Side-chain edits in a nanobody designed against BTG

The target was BTG from Parelaphostrongylus tenuis, possibly a single domain of the protein. Its site combined helical surfaces with neighbouring loops and strands.

Target sequence: MYTELKELVNFLALYLLGIVPRRPASLFICQLANHLVHRFRGCQWDINNPKKDEQRRIVRLKVSGFTDQLITLAATEIGLSAEEILECLPDNIFLYINPGEVYYRAGEGSPPVPIWTGKAGVDPDLT

Starting nanobody: EVQLVESGGGLVQPGGSLRLSCAASGVDPDNSVTGWFRQAPGKGREFVATHLSRKGKVRTNYADSVKGRFTISRDNAGNSVYLQMNSLRAEDTAVYYCLFANLRLTPKNPKPFYWGQGTQVTVSS

In silico complex, binder last:
């Protein structure tokens, strides 16, 4: 769980490069990760069936005008403008986080694009 | 396919100027974050400047260490990104990398980040 979330938030952190100061960007990333851990504790994290509860873990970015509330909440908690954060992030994507995989779709029916793949239930090297 | 080709690095005396170029092909100039990063020997890669273009609006940001000396810009077609470096100092010596971050991910253009190969800038007497 924690490795997959780290890879998701690192993907988002690359978009914040140079537009959001380093310390507030790091705080935003930590707050978002903490909120996602809390949400995912309510899901079945099954390494033998990675897609179990996938629908409850989807993070939406600007899909038909909607963004996952945890993104806006994390921004406002650290005193950042949610609008300025969202301006830096890609449009109309669905982010998927499952045991051993992190990926996105540019539209729900679109082919998946991997962000990270690793062994389910095993934390790979940080390199 | 997106390709990034950096040029304009070299050896220059303190107080001199250089203009770095990053030729990009296959990018959407109106939905991208472009930027320059640098890496000095024995140090991590550090932010230098960014150029955000979105919905016809432009934002630029600079590291404090280069503000007022460096200027990031793009050509009218958006296929090249420039870093004008003035009043160069010894501490500006580094390999400079350009970055393109794609804000409009599609099935036909799904890769979020592209990095150049780097160009060496050396500021020495």
């Amino acid at each position: 769980m924690y490795t997959e979330l780290k890879e998701l938030v690192n993907f988002l952190a690359l978009y914040l490069l140079g537009i959001v100061p380093r310390r507030p960007a790091s705080l935003f990333i930590c707050q978002l990760a903490n909120h996602l851990v809390h949400r995912f504790r309510g899901c079945q994290w099954d390494i033998n069936n990675p897609k179990k509860d996938e629908q409850r873990r989807i993070v939406r970015l600007k899909v038909s005008g909607f963004t996952d509330q945890l993104i806006t909440l994390a921004a406002t908690e650290i005193g950042l403008s949610a609008e300025e954060i969202l301006e830096c992030l890609p449009d109309n994507i669905f982010l998927y986080i499952n045991p051993g995989e992190v990926y996105y779709r540019a539209g729900e029916g679109s082919p998946p694009v991997p962000i990270w793949t690793g062994k389910a239930g095993v934390d790979p090297d940080l390199t | 396919e997106v390709q990034l080709v950096e040029s304009g690095g070299g050896l220059v005396q303190p107080g001199g100027s250089l203009r770095l170029s990053c030729a990009a092909s296959g990018v959407d100039p109106d939905n991208s974050v472009t930027g320059w990063f640098r890496q000095a020997p024995g140090k991590g890669r550090e932010f230098v400047a960014t150029h955000l273009s979105r919905k016809g609006k432009v934002r630029t940001n600079y590291a404090d260490s280069v503000k007022g000396r460096f200027t990031i810009s793009r050509d009218n077609a958006g296929n090249s990104v420039y870093l004008q470096m003035n009043s160069l100092r010894a501490e500006d010596t580094a390999v400079y990398y350009c970055l393109f971050a794609n804000l409009r991910l599609t099935p036909k253009n799904p890769k979020p980040f592209y990095w150049g190969q780097g160009t060496q800038v050396t500021v020495s007497s």

All structures and binding outcomes were computed, and none was measured. Numbering is sequential along each chain and follows no antibody scheme. Each step edited the best nanobody so far, the incumbent, which was replaced only by a predicted improvement.

Step 1 changed Leu105 to Met and Phe113 to Leu, both in CDR3, and predicted affinity fell. Met105 kept leucine's contacts with target Pro90, Ile93 and Tyr104 and added Phe11. Leu113 retained target Leu14 but lost Phe11 and Tyr15. The missing aromatic packing was a plausible cause, although the edits were not separated.

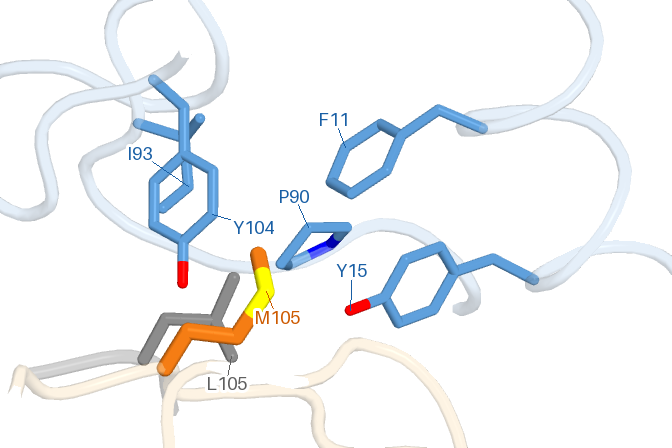
Leu105 to Met near target Phe11, Pro90, Ile93 and Tyr104, with the old side chain gray, the new one orange and target residues blue. Only one of the repeated predictions is pictured each time, with dashes for its possible hydrogen bonds; the text follows the consensus of the predictions, so the two can differ.

In step 2, Lys57 to Arg in CDR2 spared predicted affinity. Lysine had no stable partner and arginine only grazed target Glu87, so this exchange of positive side chains probably lay outside the main interface.

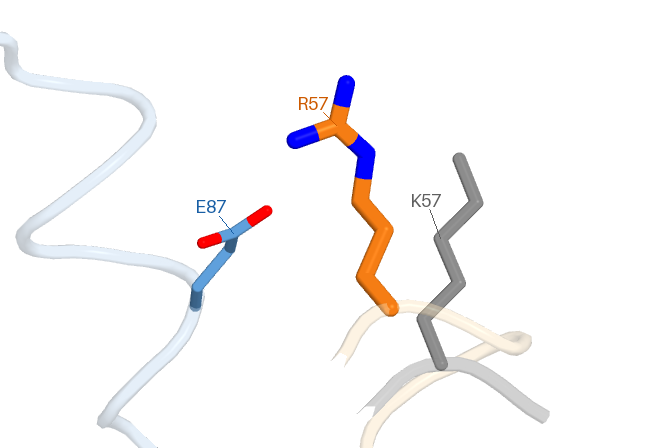
Lys57 to Arg, with target Glu87.

Step 3 changed Val33 to Ile in CDR1, and modelled recognition was better. Valine had made no lasting contact, whereas isoleucine reached target Tyr15 and Ile19, and binder Thr50 also met Ile19. The extra carbon apparently closed a hydrophobic gap. This variant became the incumbent.

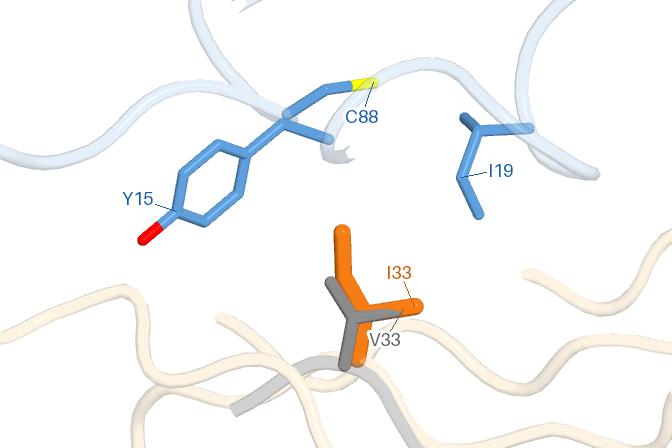
Val33 to Ile, with target Tyr15, Ile19 and Cys88.

In step 4, Ala101 to Met in CDR3 likely had no effect on binding, according to the model. Methionine kept alanine's contact with target Tyr15 and extended to Leu14, but the added reach brought no evident benefit. Alanine was retained.

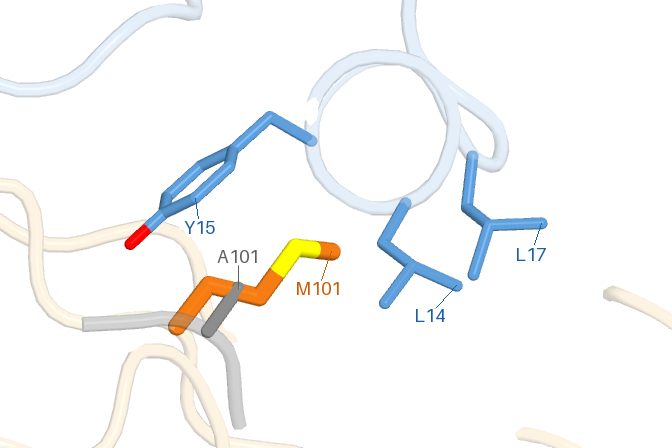
Ala101 to Met, with target Leu14, Tyr15 and Leu17.

Step 5 changed Arg59 to Trp in CDR2, and the variant was predicted to far outperform the incumbent. Arginine had formed salt bridges with target Glu84 and Glu87; tryptophan instead rested against Ile19 and Glu87. Nearby contacts shifted, with binder Ile33, Phe37 and Phe47 gaining target Gly18, Leu14 and Leu17, respectively, while Thr50 lost Gly18 and Ile19. Covering nonpolar surface seemed worth more than the ion pairs, which compete with water. Trp59 was carried forward.

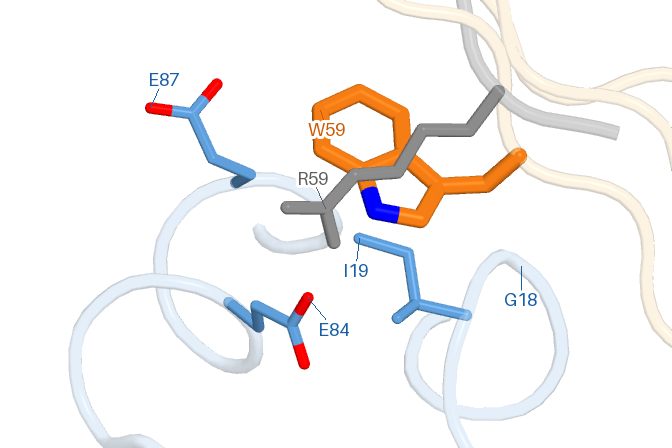
Arg59 to Trp, with target Gly18, Ile19, Glu84 and Glu87.

Step 6 repeated Ala101 to Met on the new incumbent, and computed affinity stayed level. Methionine again added target Leu14 to Tyr15. Binder Arg54 gained a salt bridge with target Glu87, while binder Leu103 lost target Pro90. The long, flexible side chain appeared merely tolerated and was not kept.

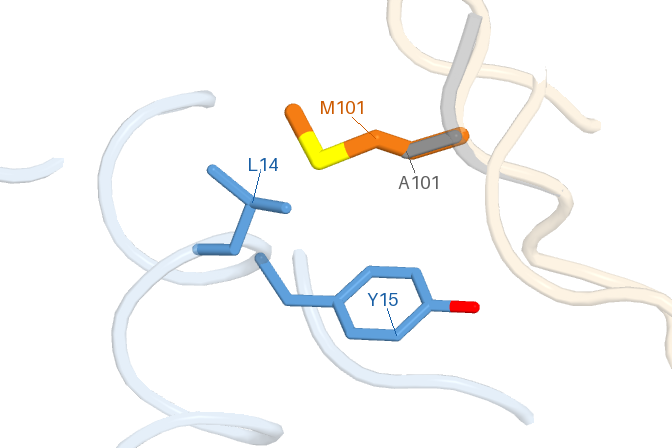
Ala101 to Met, with target Leu14 and Tyr15.

In step 7, Phe113 to Asn severely compromised predicted affinity. The phenyl ring had lain against target Phe11, Leu14 and Tyr15, of which asparagine kept only Leu14. A small polar amide presumably covered this hydrophobic patch poorly. Leucine had lost the same aromatic partners in step 1.

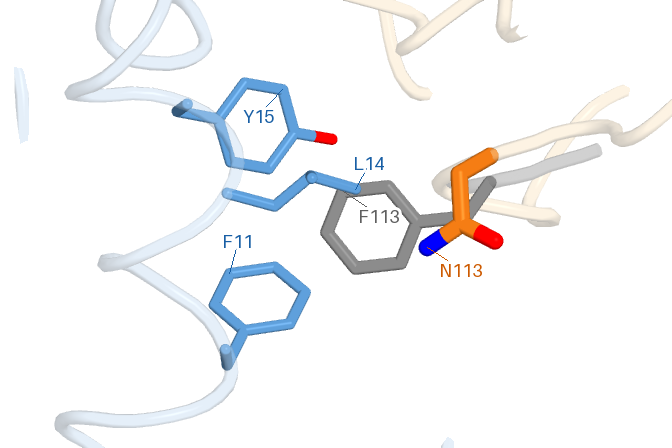
Phe113 to Asn, with target Phe11, Leu14 and Tyr15.

Step 8 changed Ile33 to Arg, and modelled recognition was much poorer. Isoleucine's contacts with target Tyr15, Gly18 and Cys88 gave way to contact with Ile19 and hydrogen bonds to the Leu14 and Leu17 backbone. Binder Thr50 lost its own hydrogen bond to Leu17. The new bonds probably could not repay the cost of placing a charge in nonpolar surroundings.

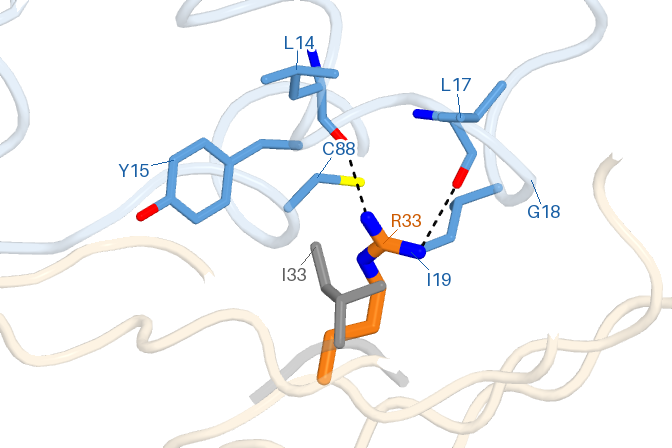
Ile33 to Arg, with target Leu14, Tyr15, Leu17, Gly18, Ile19 and Cys88.

Step 9 combined Leu105 to Pro with Pro112 to Ala in CDR3, which the model indicated likely enhanced binding. Pro105 kept target Pro90 and Ile93 but released Tyr104. Ala112 preserved contact with target Phe11 and Tyr15 and took up Tyr104, including a hydrogen bond from its own backbone; unlike proline, alanine has an amide hydrogen to donate. Binder Arg104 also gained a salt bridge with target Asp91. The loop may have settled more favorably, but neither edit could be credited alone. Both entered the incumbent.

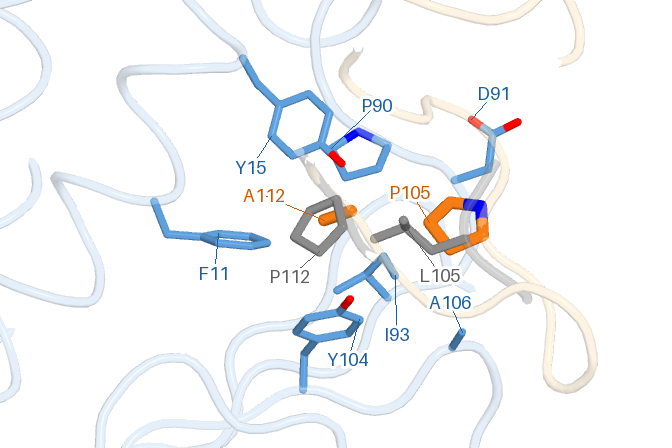
Leu105 to Pro and Pro112 to Ala, with target Phe11, Tyr15, Pro90, Asp91, Ile93 and Tyr104.

In step 10, Pro105 to Trp was predicted to perform far worse than the incumbent. Tryptophan kept target Ile93 and reached Tyr104 and Ala106, but left Pro90. Binder Pro107, Pro110 and Ala112 lost contact with target Ser110, Val113 and Tyr15, respectively, suggesting that the bulky ring displaced the loop.

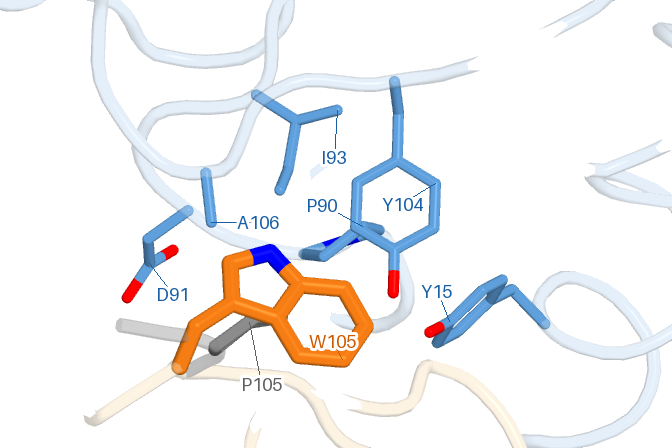
Pro105 to Trp, with target Pro90, Ile93, Tyr104 and Ala106.

Step 11 changed Pro107 to Ser in CDR3, and computed affinity stayed level. Proline had leaned on target Ser110, while serine only brushed it and Ala106. This contact seemed peripheral, and the incumbent stood.

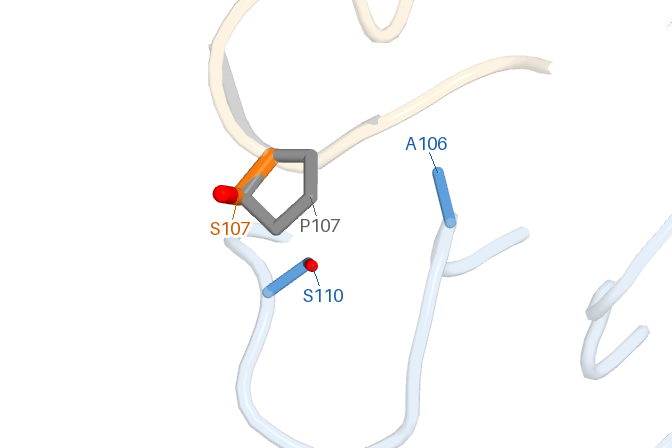
Pro107 to Ser, with target Ala106 and Ser110.

In step 12, Thr50 to Phe in CDR2 sharply compromised predicted affinity. Threonine had touched target Leu17 and hydrogen-bonded to its backbone. Phenylalanine contacted Leu17 and Gly18 but, lacking a hydroxyl, lost the bond. It probably also crowded its neighbours, since binder Ile33 and Leu52 lost target Gly18, and binder Trp59 lost target Glu87.

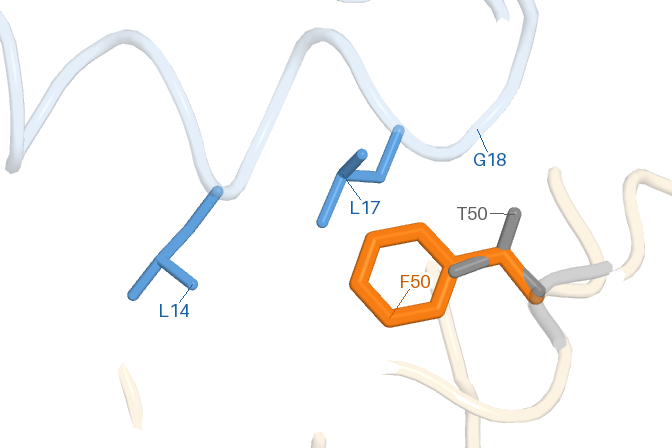
Thr50 to Phe, with target Leu14, Leu17 and Gly18.

Step 13 changed Ala101 to Thr, and modelled recognition was poorer. Threonine still touched target Tyr15, but binder Asn102 lost its backbone hydrogen bond to that residue and binder Ala112 lost contact with it. Because the larger methionine had been tolerated, branching or polarity near the backbone was a likelier problem than size.

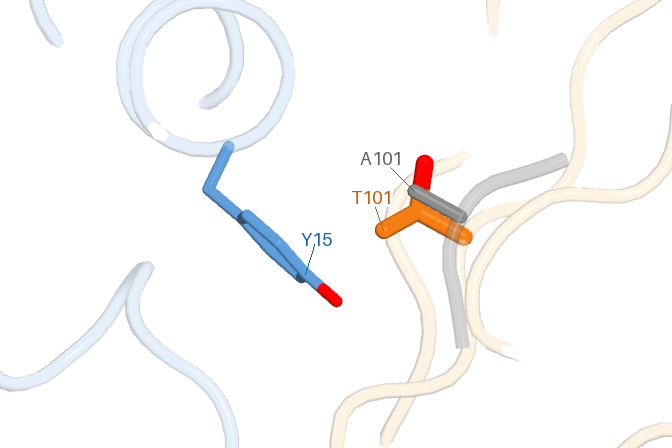
Ala101 to Thr, with target Tyr15.

In step 14, Leu103 to Tyr in CDR3 likely diminished binding greatly, according to the model. Tyrosine kept leucine's contacts with target Tyr15 and Cys88 and the main-chain hydrogen bond with Asp91, adding Leu89 and a hydrogen bond to the Cys88 backbone. However, binder Leu52 lost target Cys88, binder Trp59 lost target Glu87, and binder Arg54 lost its hydrogen bond to target Leu89 while gaining a salt bridge with Glu87. The ring's local gains may have come at the expense of CDR2.

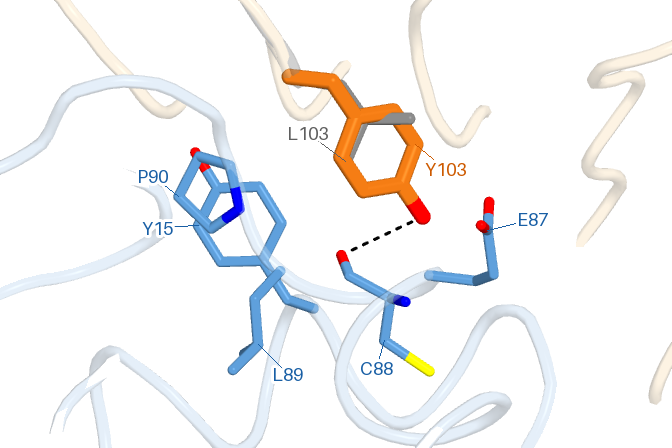
Leu103 to Tyr, with target Tyr15, Glu87, Cys88, Leu89 and Pro90.

Step 15 changed Asn102 to Gln in CDR3, and the variant was predicted to perform on par with the incumbent. The hydrogen bond to target Tyr15 persisted. It came from the binder's backbone, which probably explained why a longer side chain mattered little. Asparagine was retained.

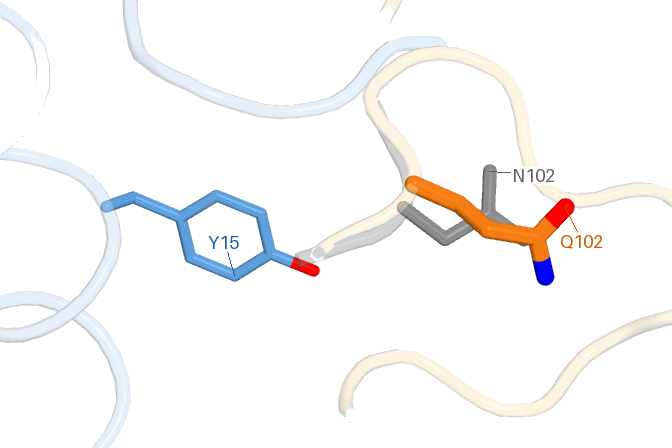
Asn102 to Gln, with target Tyr15.

Step 16 paired Trp59 to Lys with Pro110 to Val in CDR3, and predicted affinity fell steeply. Lysine lost tryptophan's contacts with target Ile19 and Glu87 and found no stable replacement. Val110, like proline, touched target Val113 and hydrogen-bonded through its backbone to target Tyr104. Together with step 5, this pointed toward the loss of tryptophan, although a cost from valine could not be excluded.

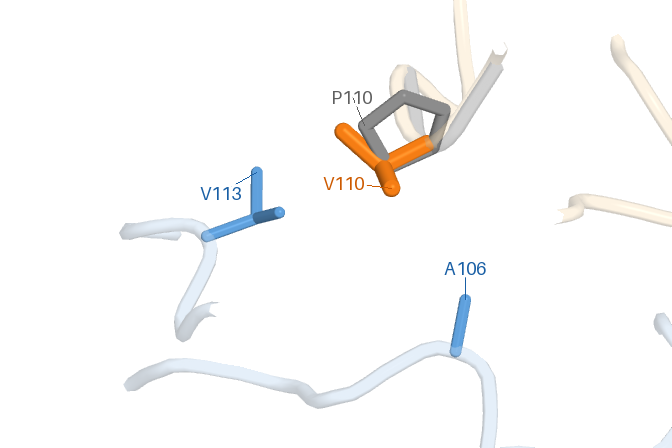
Pro110 to Val, with target Ala106 and Val113.

The best design overall came from step 9 and carried Val33 to Ile, Arg59 to Trp, Leu105 to Pro and Pro112 to Ala. It was predicted to bind far better than the starting nanobody, with a confidently modelled interface.

Final nanobody: EVQLVESGGGLVQPGGSLRLSCAASGVDPDNSITGWFRQAPGKGREFVATHLSRKGKVWTNYADSVKGRFTISRDNAGNSVYLQMNSLRAEDTAVYYCLFANLRPTPKNPKAFYWGQGTQVTVSS

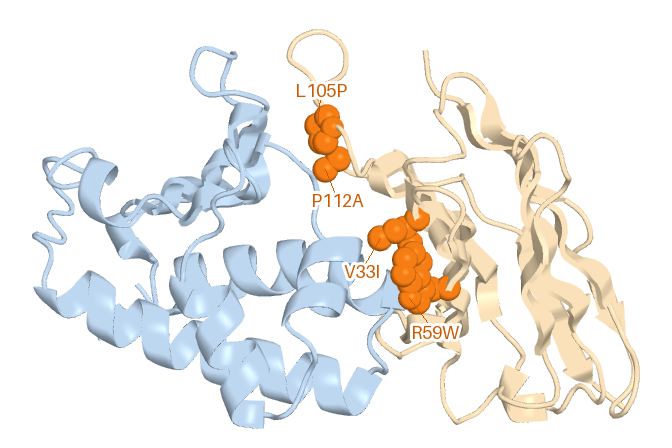
The final complex, with the target pale blue, the binder pale orange and side chains differing from the start as orange spheres.

The predictions favored close hydrophobic coverage of the target surface from Phe11 to Ile19, using binder Phe113 against Phe11, Leu14 and Tyr15, Ile33 against Tyr15 and Gly18, and Trp59 against Ile19 and Glu87. They also favored a small hydroxyl side chain at binder position 50, leucine at 103, an unbranched nonpolar residue at 101, and Pro105 with Ala112 as a pair. Binder Arg54 and Arg104 formed salt bridges with target Asp91, though neither was edited. Binder positions 57, 102 and 107 tolerated the changes tried. The predictions argued against charge at 33 or 59, loss of the ring at 113, threonine at 101, and aromatic bulk at 50, 103 or 105, where new contacts came with the loss of neighbouring ones.